# Side-chain replacements in a nanobody against a DUF4431 protein

A site built largely from loops asks a binder to satisfy exposed backbone groups while fitting around aromatic and charged side chains. The DUF4431 domain-containing protein from Enterobacterales posed this problem for a 118-residue nanobody. All structures and binding effects described here came from computation, not measurement.

Target sequence: MLNMLMKFTLSIAILFYNFDAYAACLKEGDKVVLSGVMKEELFYGPPNWGEDRKHDEKLLYWILHLNSPLKCVVDANNEQKGWGSNVQLIINGEDYKTKRNLLNHHVTVDGNVMLAVTGYHMTPVLLKDTSFKPTKEK

Starting binder: EVQLVESGGGLVQPGRSLTLSCAASGFIFGVARLGWYRQAPGKQRELVAAIKLGITTYADSVKGRFTISRDNAKNSIYLQMNSLRPEDTALYYCARLGVRLSESYSVWGQGTQVTVSS

Predicted structure:
Amino acid sequence: MLNMLMKFTLSIAILFYNFDAYAACLKEGDKVVLSGVMKEELFYGPPNWGEDRKHDEKLLYWILHLNSPLKCVVDANNEQKGWGSNVQLIINGEDYKTKRNLLNHHVTVDGNVMLAVTGYHMTPVLLKDTSFKPTKEK
Amino acid sequence: EVQLVESGGGLVQPGRSLTLSCAASGFIFGVARLGWYRQAPGKQRELVAAIKLGITTYADSVKGRFTISRDNAKNSIYLQMNSLRPEDTALYYCARLGVRLSESYSVWGQGTQVTVSS
Repeated sequence: MLNMLMKFTLSIAILFYNFDAYAACLKEGDKVVLSGVMKEELFYGPPNWGEDRKHDEKLLYWILHLNSPLKCVVDANNEQKGWGSNVQLIINGEDYKTKRNLLNHHVTVDGNVMLAVTGYHMTPVLLKDTSFKPTKEK
Repeated sequence: EVQLVESGGGLVQPGRSLTLSCAASGFIFGVARLGWYRQAPGKQRELVAAIKLGITTYADSVKGRFTISRDNAKNSIYLQMNSLRPEDTALYYCARLGVRLSESYSVWGQGTQVTVSS
């Protein structure tokens, strides 16, 4: 009985330890590969951020719609909720011109994790320094 | 479902202070644009204050007197109202504001009454 209890306790501890090690959360600066459907979306910016849409700045951002929500992301407050399944992509000027044919298609994107800090950030998690891997979508 | 619940309204004398609270649920709070609107009898609803991340905006009539803040841990926003005047009397609404084209409307709470009178 004691041996069985020790084996179960040790197995549970090993599972929790291994789970924590494998389930390490994404954080600012991590290099990642994400996949989903990429869309160009209109947002409203200054001065009124959507309250005066005729005069507010129009912000066209590329949003990666993941197949499933991000499971674990850690911010400065160690909060893990509200990360969602949408990731704003920081796209350089060349890609804005040459990668438009990827819009509304499934893509795979390499980039570094960035957490939202300004009003121009529309998703809790963004990718910067993005590059697109070849993906054939049927 | 999106829920916004205001509290903290009441009757106060001119020159006094009041703090409104709004508890939010049903959406991703941390990047949402949230705000306070007010509507006095016979008047159109007007923006009082809004906040997104660290960026705040205020109506000219309340600048220097009112302060909006947020607490991400409690999914809540607050409106600190100082130096209250009779013209601040209104029903105050908490709202999630639509910054995306695909958002066809803002979502509103039921409101909390603020009355400033002698």

Numbering ran sequentially along each chain, without an antibody scheme. Each candidate was built from, and compared with, the reference: the best design up to that point.

## R100N

Asparagine replaced R100 in CDR3 of the starting binder, which had no reliable pose from which to read contacts. Binding dropped, per the model, and arginine stayed. The candidate could not be placed reliably either, leaving the decline unexplained.

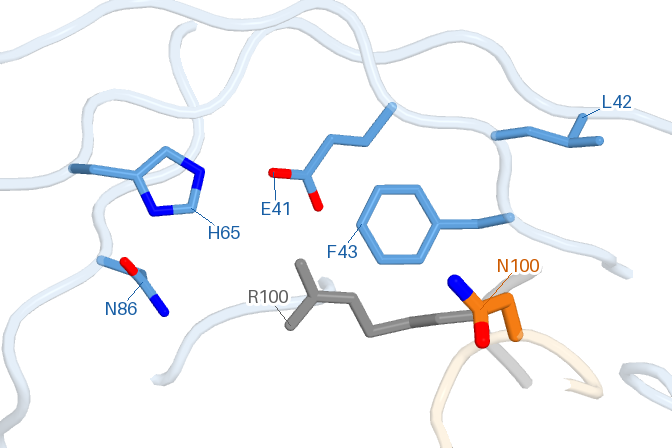
R100N near target E41, L42, F43, H65 and N86, with the old side chain gray, the new one orange and target residues blue. Dashes in these pictures mark polar contacts in a single prediction; the text counts only contacts that most of the models share.

## R33A

CDR1 residue R33, its contacts likewise undefined, was shortened to alanine. With this replacement, predicted affinity rose sharply, and the candidate became the reference. A defined pose emerged, with A33 against target W49. The methyl group probably fitted beside the indole ring where a long, charged arginine could not.

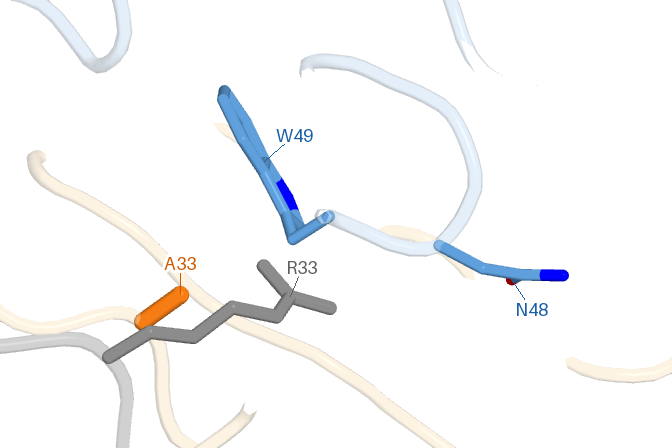
R33A with target N48 and W49.

## G54N

Asparagine replaced G54, a CDR2 residue without a consistent target contact. This variant was predicted to engage the target more strongly than the reference did, and was carried forward. N54 rested on target T118 and hydrogen-bonded to the backbone of target G119. Its amide likely supplied a polar partner that glycine, lacking a side chain, could not offer.

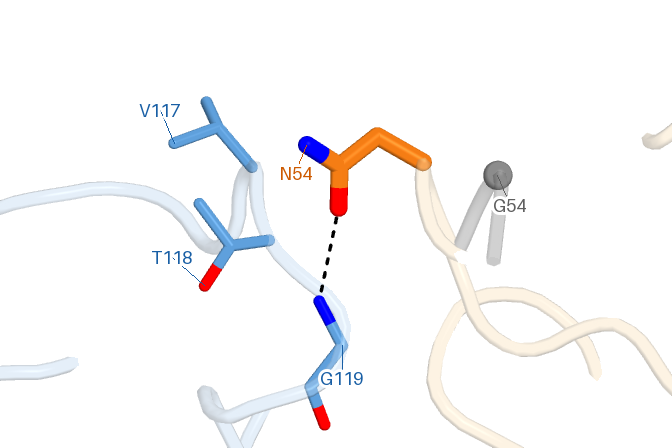
G54N with target V117, T118 and G119.

## A33Y

Binder A33, which lay against target W49, became tyrosine. In terms of predicted binding, this was a large step backward, and alanine was kept. The complex lost its defined pose. As with arginine, a large side chain seemed to leave too little room for the target's tryptophan.

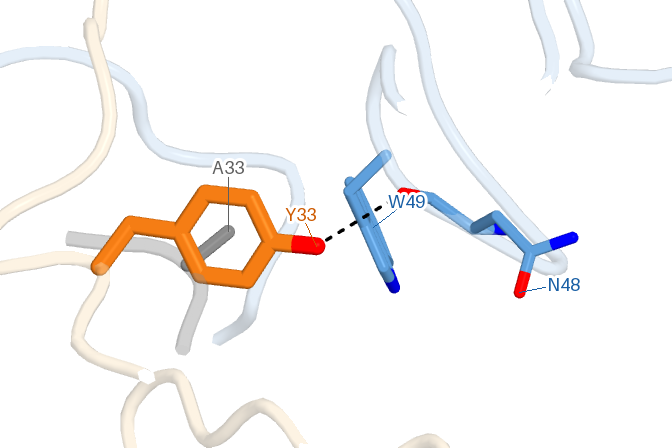
A33Y with target N48 and W49.

## N54T and S106H

Threonine replaced N54, which contacted target T118 and G119, while histidine replaced CDR3 residue S106, which hydrogen-bonded to target E51. When the binder carried both, its computed affinity fell steeply, and neither was retained. No dependable pose remained. Either replacement might have disrupted a hydrogen bond, but their effects could not be separated.

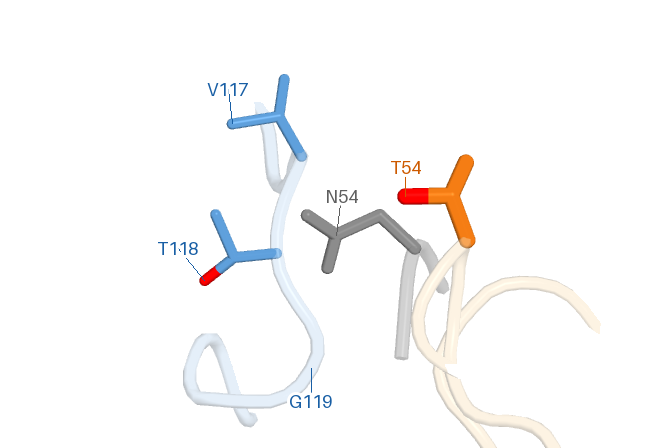
N54T, with the variant laid onto the earlier design's pose, near target V117, T118 and G119.

## G30L and G98P

Leucine replaced G30 in CDR1, which had no persistent contact, and proline replaced G98 in CDR3, whose backbone hydrogen-bonded to target R53. Binding rose, per the model, and both entered the reference.

L30 met target P124, while P98 kept the backbone bond and settled against target G50 and E51. Binder V31 gained contact with target T123, and the backbones of binder R100 and E103 bonded to target R53, although R100 lost its salt bridge to target E41. Added packing and stiffer loops plausibly helped, but neither replacement could be credited alone.

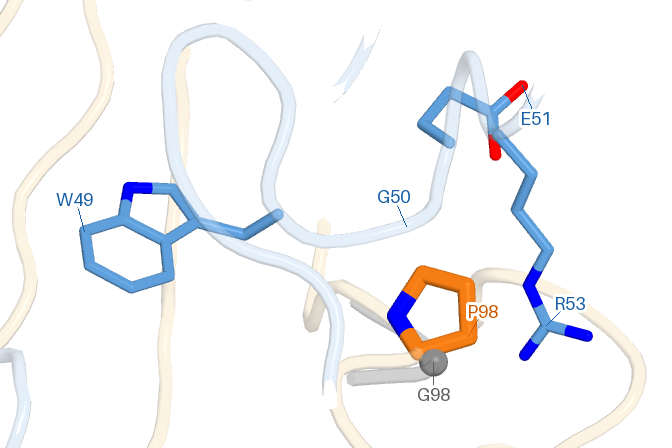
G98P with target W49, G50, E51 and R53.

## I28V

CDR1 residue I28, which rested on target G82, was trimmed to valine. With valine in place, predicted affinity held, and the reference was unchanged. V28 only grazed target G82 and P124, suggesting that close packing here contributed little.

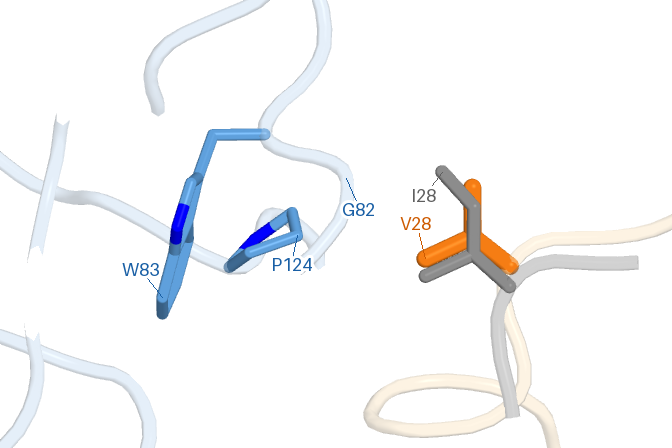
I28V with target G82, W83 and P124.

## E103D

Aspartate replaced E103 in CDR3, whose backbone bonded to target R53. The variant engaged the target about as strongly as the reference in the model and was not adopted. D103 kept the negative charge but only brushed that arginine, so the backbone bond appeared dispensable.

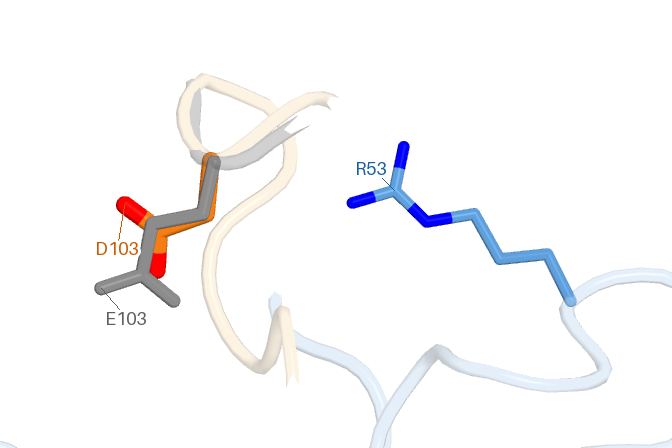
E103D with target R53.

## A33I and L101W

Isoleucine replaced A33, beside target W49, and tryptophan replaced CDR3 residue L101, which lay against target L42 and Y44 and paired backbones with L42. For predicted binding, this was a major setback, and the pair was discarded.

I33 still touched target W49. W101 kept leucine's contacts, reached target R53 and K58, and added a backbone bond to target Y44. Elsewhere, however, binder L97 lost target W49 and binder L47 lost target P47, while polar contacts rearranged. Crowding at position 33 would fit the arginine and tyrosine results, although the tryptophan could not be excluded as a cause.

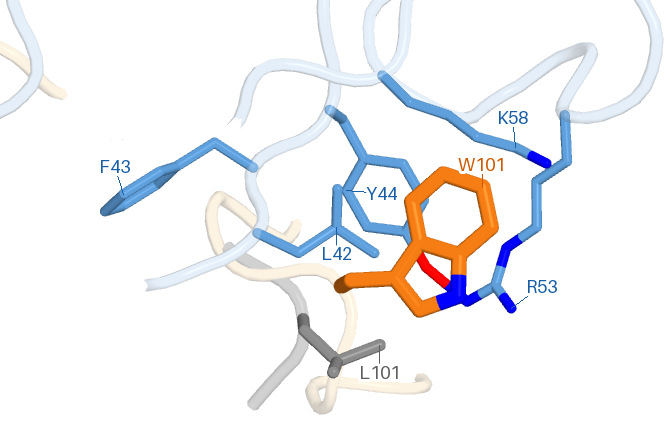
L101W with target L42, F43, Y44, R53 and K58.

## A32S

CDR1 residue A32, which made no lasting target contact, became serine. When the binder carried A32S, its expected affinity held steady, and alanine remained. S32 also found no target partner, probably explaining the tolerance. A salt bridge between binder R100 and target E41 returned without evident benefit.

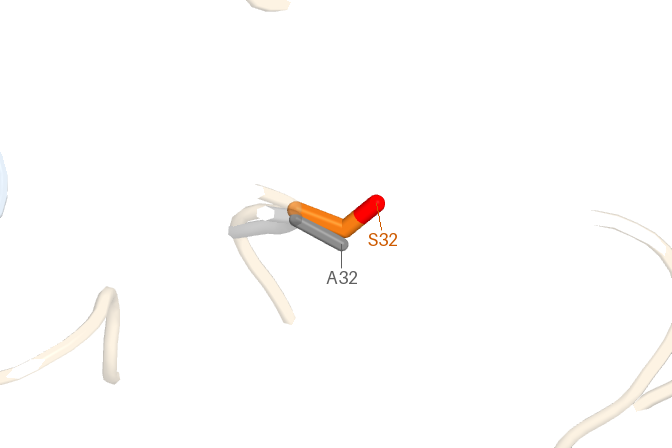
A32S, with no target residue close enough to be drawn.

## S106R

Arginine replaced binder S106, a hydrogen-bond partner of target E51. Binding stayed level, per the model, and the reference stood. R106 formed a salt bridge with that glutamate, which also gained contacts from binder Y37 and L47. However, Y37 lost its bond to target N48, L47 left target P47, and binder L101 lost its backbone pairing with target L42. The gains and losses may have cancelled.

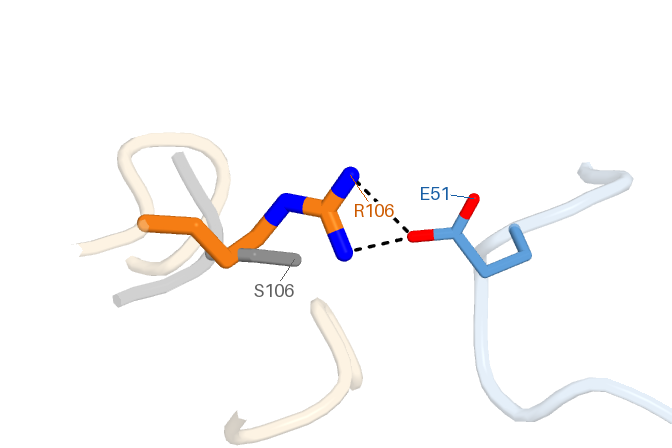
S106R, with the old binder laid onto the new pose, beside target E51.

## S102E and S104K

CDR3 residues S102 and S104, neither in regular contact with the target, became glutamate and lysine. With both charges introduced, predicted affinity was essentially unchanged, and the serines stayed. E102 found no partner and K104 merely skimmed target R53, to which binder L101 gained a backbone bond. Both positions seemed peripheral.

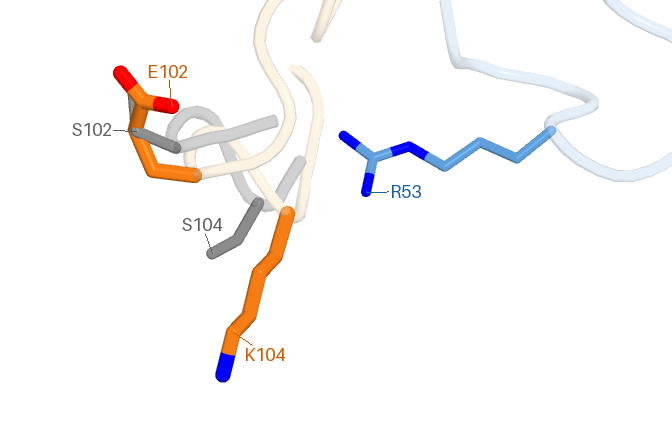
S104K and S102E with target R53.

## I55A

Alanine replaced CDR2 residue I55, which lay against target W49, G119 and Y120. The variant was predicted to bind about as strongly as the reference and was set aside. A55 made only glancing contact with target W49 and G119. Although some other contacts also disappeared, binder L53 reached target H121 and binder N54 paired backbones with target V117, possibly compensating.

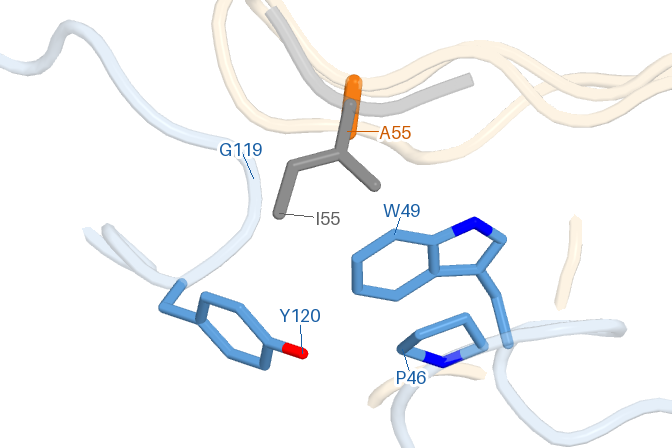
I55A with target P46, W49, G119 and Y120.

## K52Q

Glutamine replaced CDR2 residue K52, which lay along target W49 and G119 and hydrogen-bonded to the backbones of target G119 and H121. In terms of computed binding, this was a step backward, and lysine was kept.

Q52 preserved the packing but lost the hydrogen bonds. Framework residues Y37, L47 and W108 also lost contacts, although binder S106 gained a backbone bond to target E51. Lysine's longer reach and ammonium group probably suited the target loop's carbonyl oxygens better than a neutral amide did.

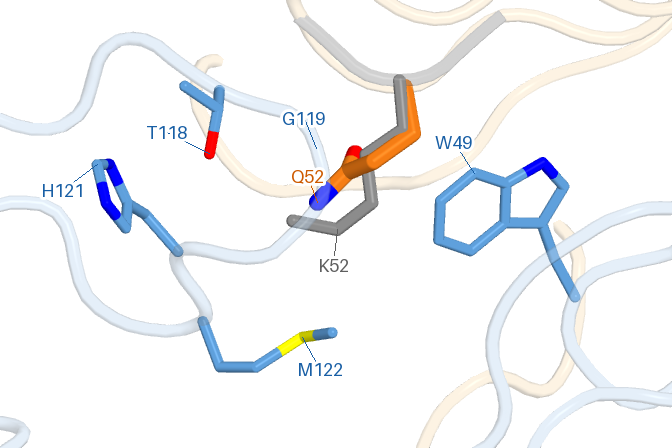
K52Q with target W49, T118, G119, H121 and M122.

## L101G

Binder L101, which touched target L42 and Y44, was reduced to glycine. When the binder lacked this side chain, its predicted affinity held, and the reference remained. G101 retained the backbone pairing with target L42 and bonded to target R53, while binder R100 bridged to target E41. The main chain appeared to matter more here than leucine's packing.

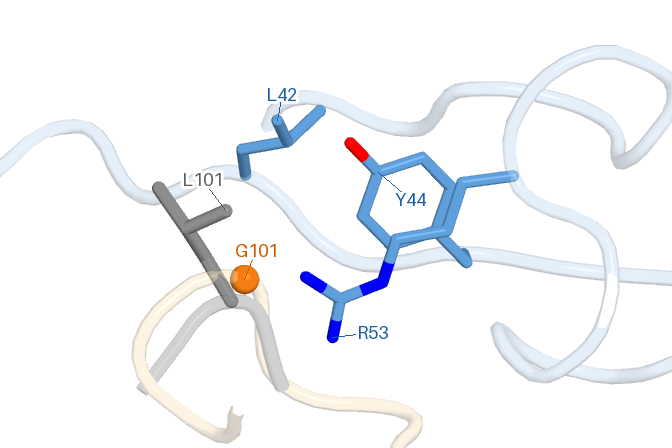
L101G with target L42, Y44 and R53.

## P98L

Leucine replaced binder P98, which rested on target G50 and E51 and bonded through its backbone to target R53. Binding dropped, per the model, so proline stayed. L98 made only faint contact with target W49, G50 and R53. Binder V99 lost its packing against target W49, and binder L101 lost its backbone pairing with target L42 and its contact with target Y44. Proline's ring likely held CDR3 in a shape that positioned these neighbours.

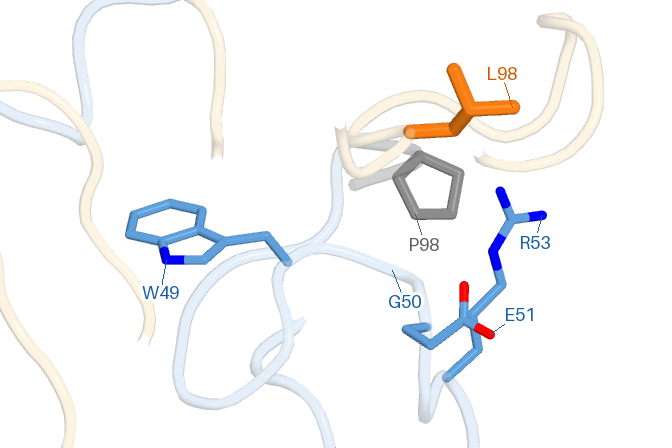
P98L with target W49, G50, E51 and R53.

## I28Y and L101M

Tyrosine replaced I28, beside target G82, and methionine replaced L101, beside target L42 and Y44. With both in the binder, modelled affinity held, and neither was adopted. Y28 hydrogen-bonded to the backbone of target G82 and reached target P124. M101 kept its contacts with target L42, lost target Y44 and gained a backbone bond to target R53. Both positions again seemed tolerant, although offsetting effects remained possible.

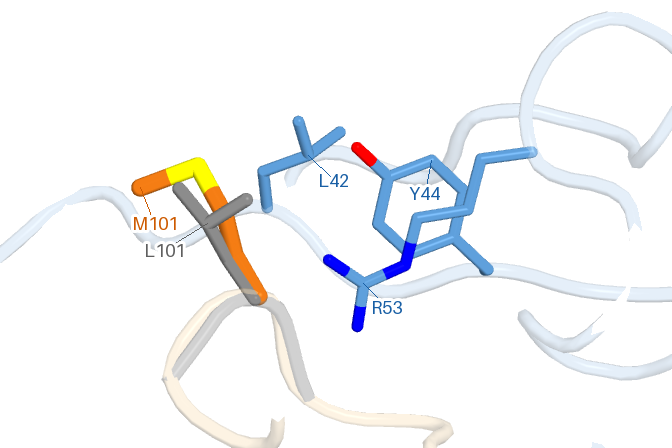
L101M with target L42, Y44 and R53.

## L101E

Glutamate replaced binder L101 at its contact with target L42 and Y44. The variant was predicted to engage the target about as strongly as the reference, which was retained. E101 still lay against target L42, paired with its backbone, and added a backbone bond to target R53. Tolerance of a charge again suggested a mainly backbone role.

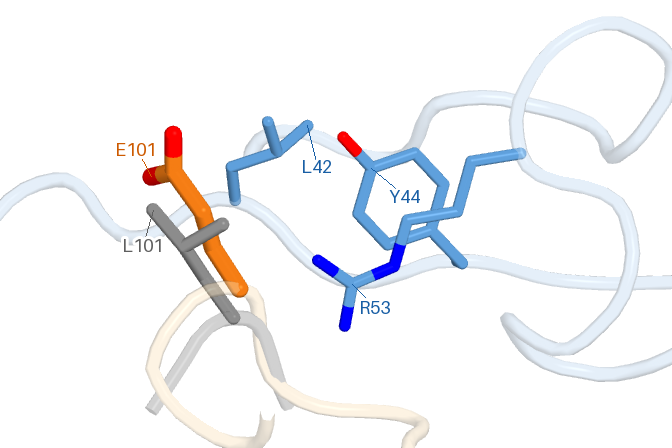
L101E with target L42, Y44 and R53.

## The resulting binder

The best design overall carried G30L, R33A, G54N and G98P. It ranked far above the start in predicted binding, with a confidently modelled interface.

Final binder: EVQLVESGGGLVQPGRSLTLSCAASGFIFLVAALGWYRQAPGKQRELVAAIKLNITTYADSVKGRFTISRDNAKNSIYLQMNSLRPEDTALYYCARLPVRLSESYSVWGQGTQVTVSS

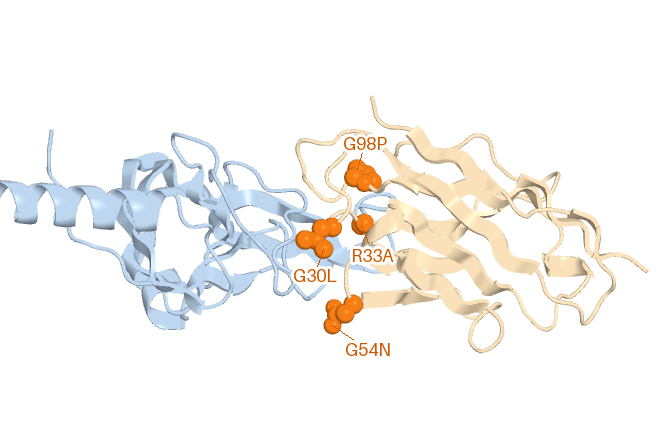
The whole final complex, with the target pale blue, the binder pale orange and side chains that differ from the start as orange spheres.

## What the predictions favored

The predictions favored a binder that surrounded target W49, with a small alanine at position 33 alongside K52, I55, L97 and V99. In CDR2, they favored lysine at 52 and asparagine at 54, both donating hydrogen bonds to the target backbone around G119. In CDR3, proline was preferred to leucine at 98, with V99 and L101 pairing backbones with the target strand at Y44 and L42. Binder L30 and V31 covered target P124, while framework Y37, L47 and W108 met target P47, N48 and E51, though none was varied alone.

Binder positions 28, 32, 55, 101 to 104 and 106 accepted at least some replacements without predicted gain, even when contacts were added. The changes to avoid were bulk at position 33, loss of the lysine's hydrogen bonds at 52, exchange of the proline for leucine at 98, and the pairs N54T with S106H and A33I with L101W.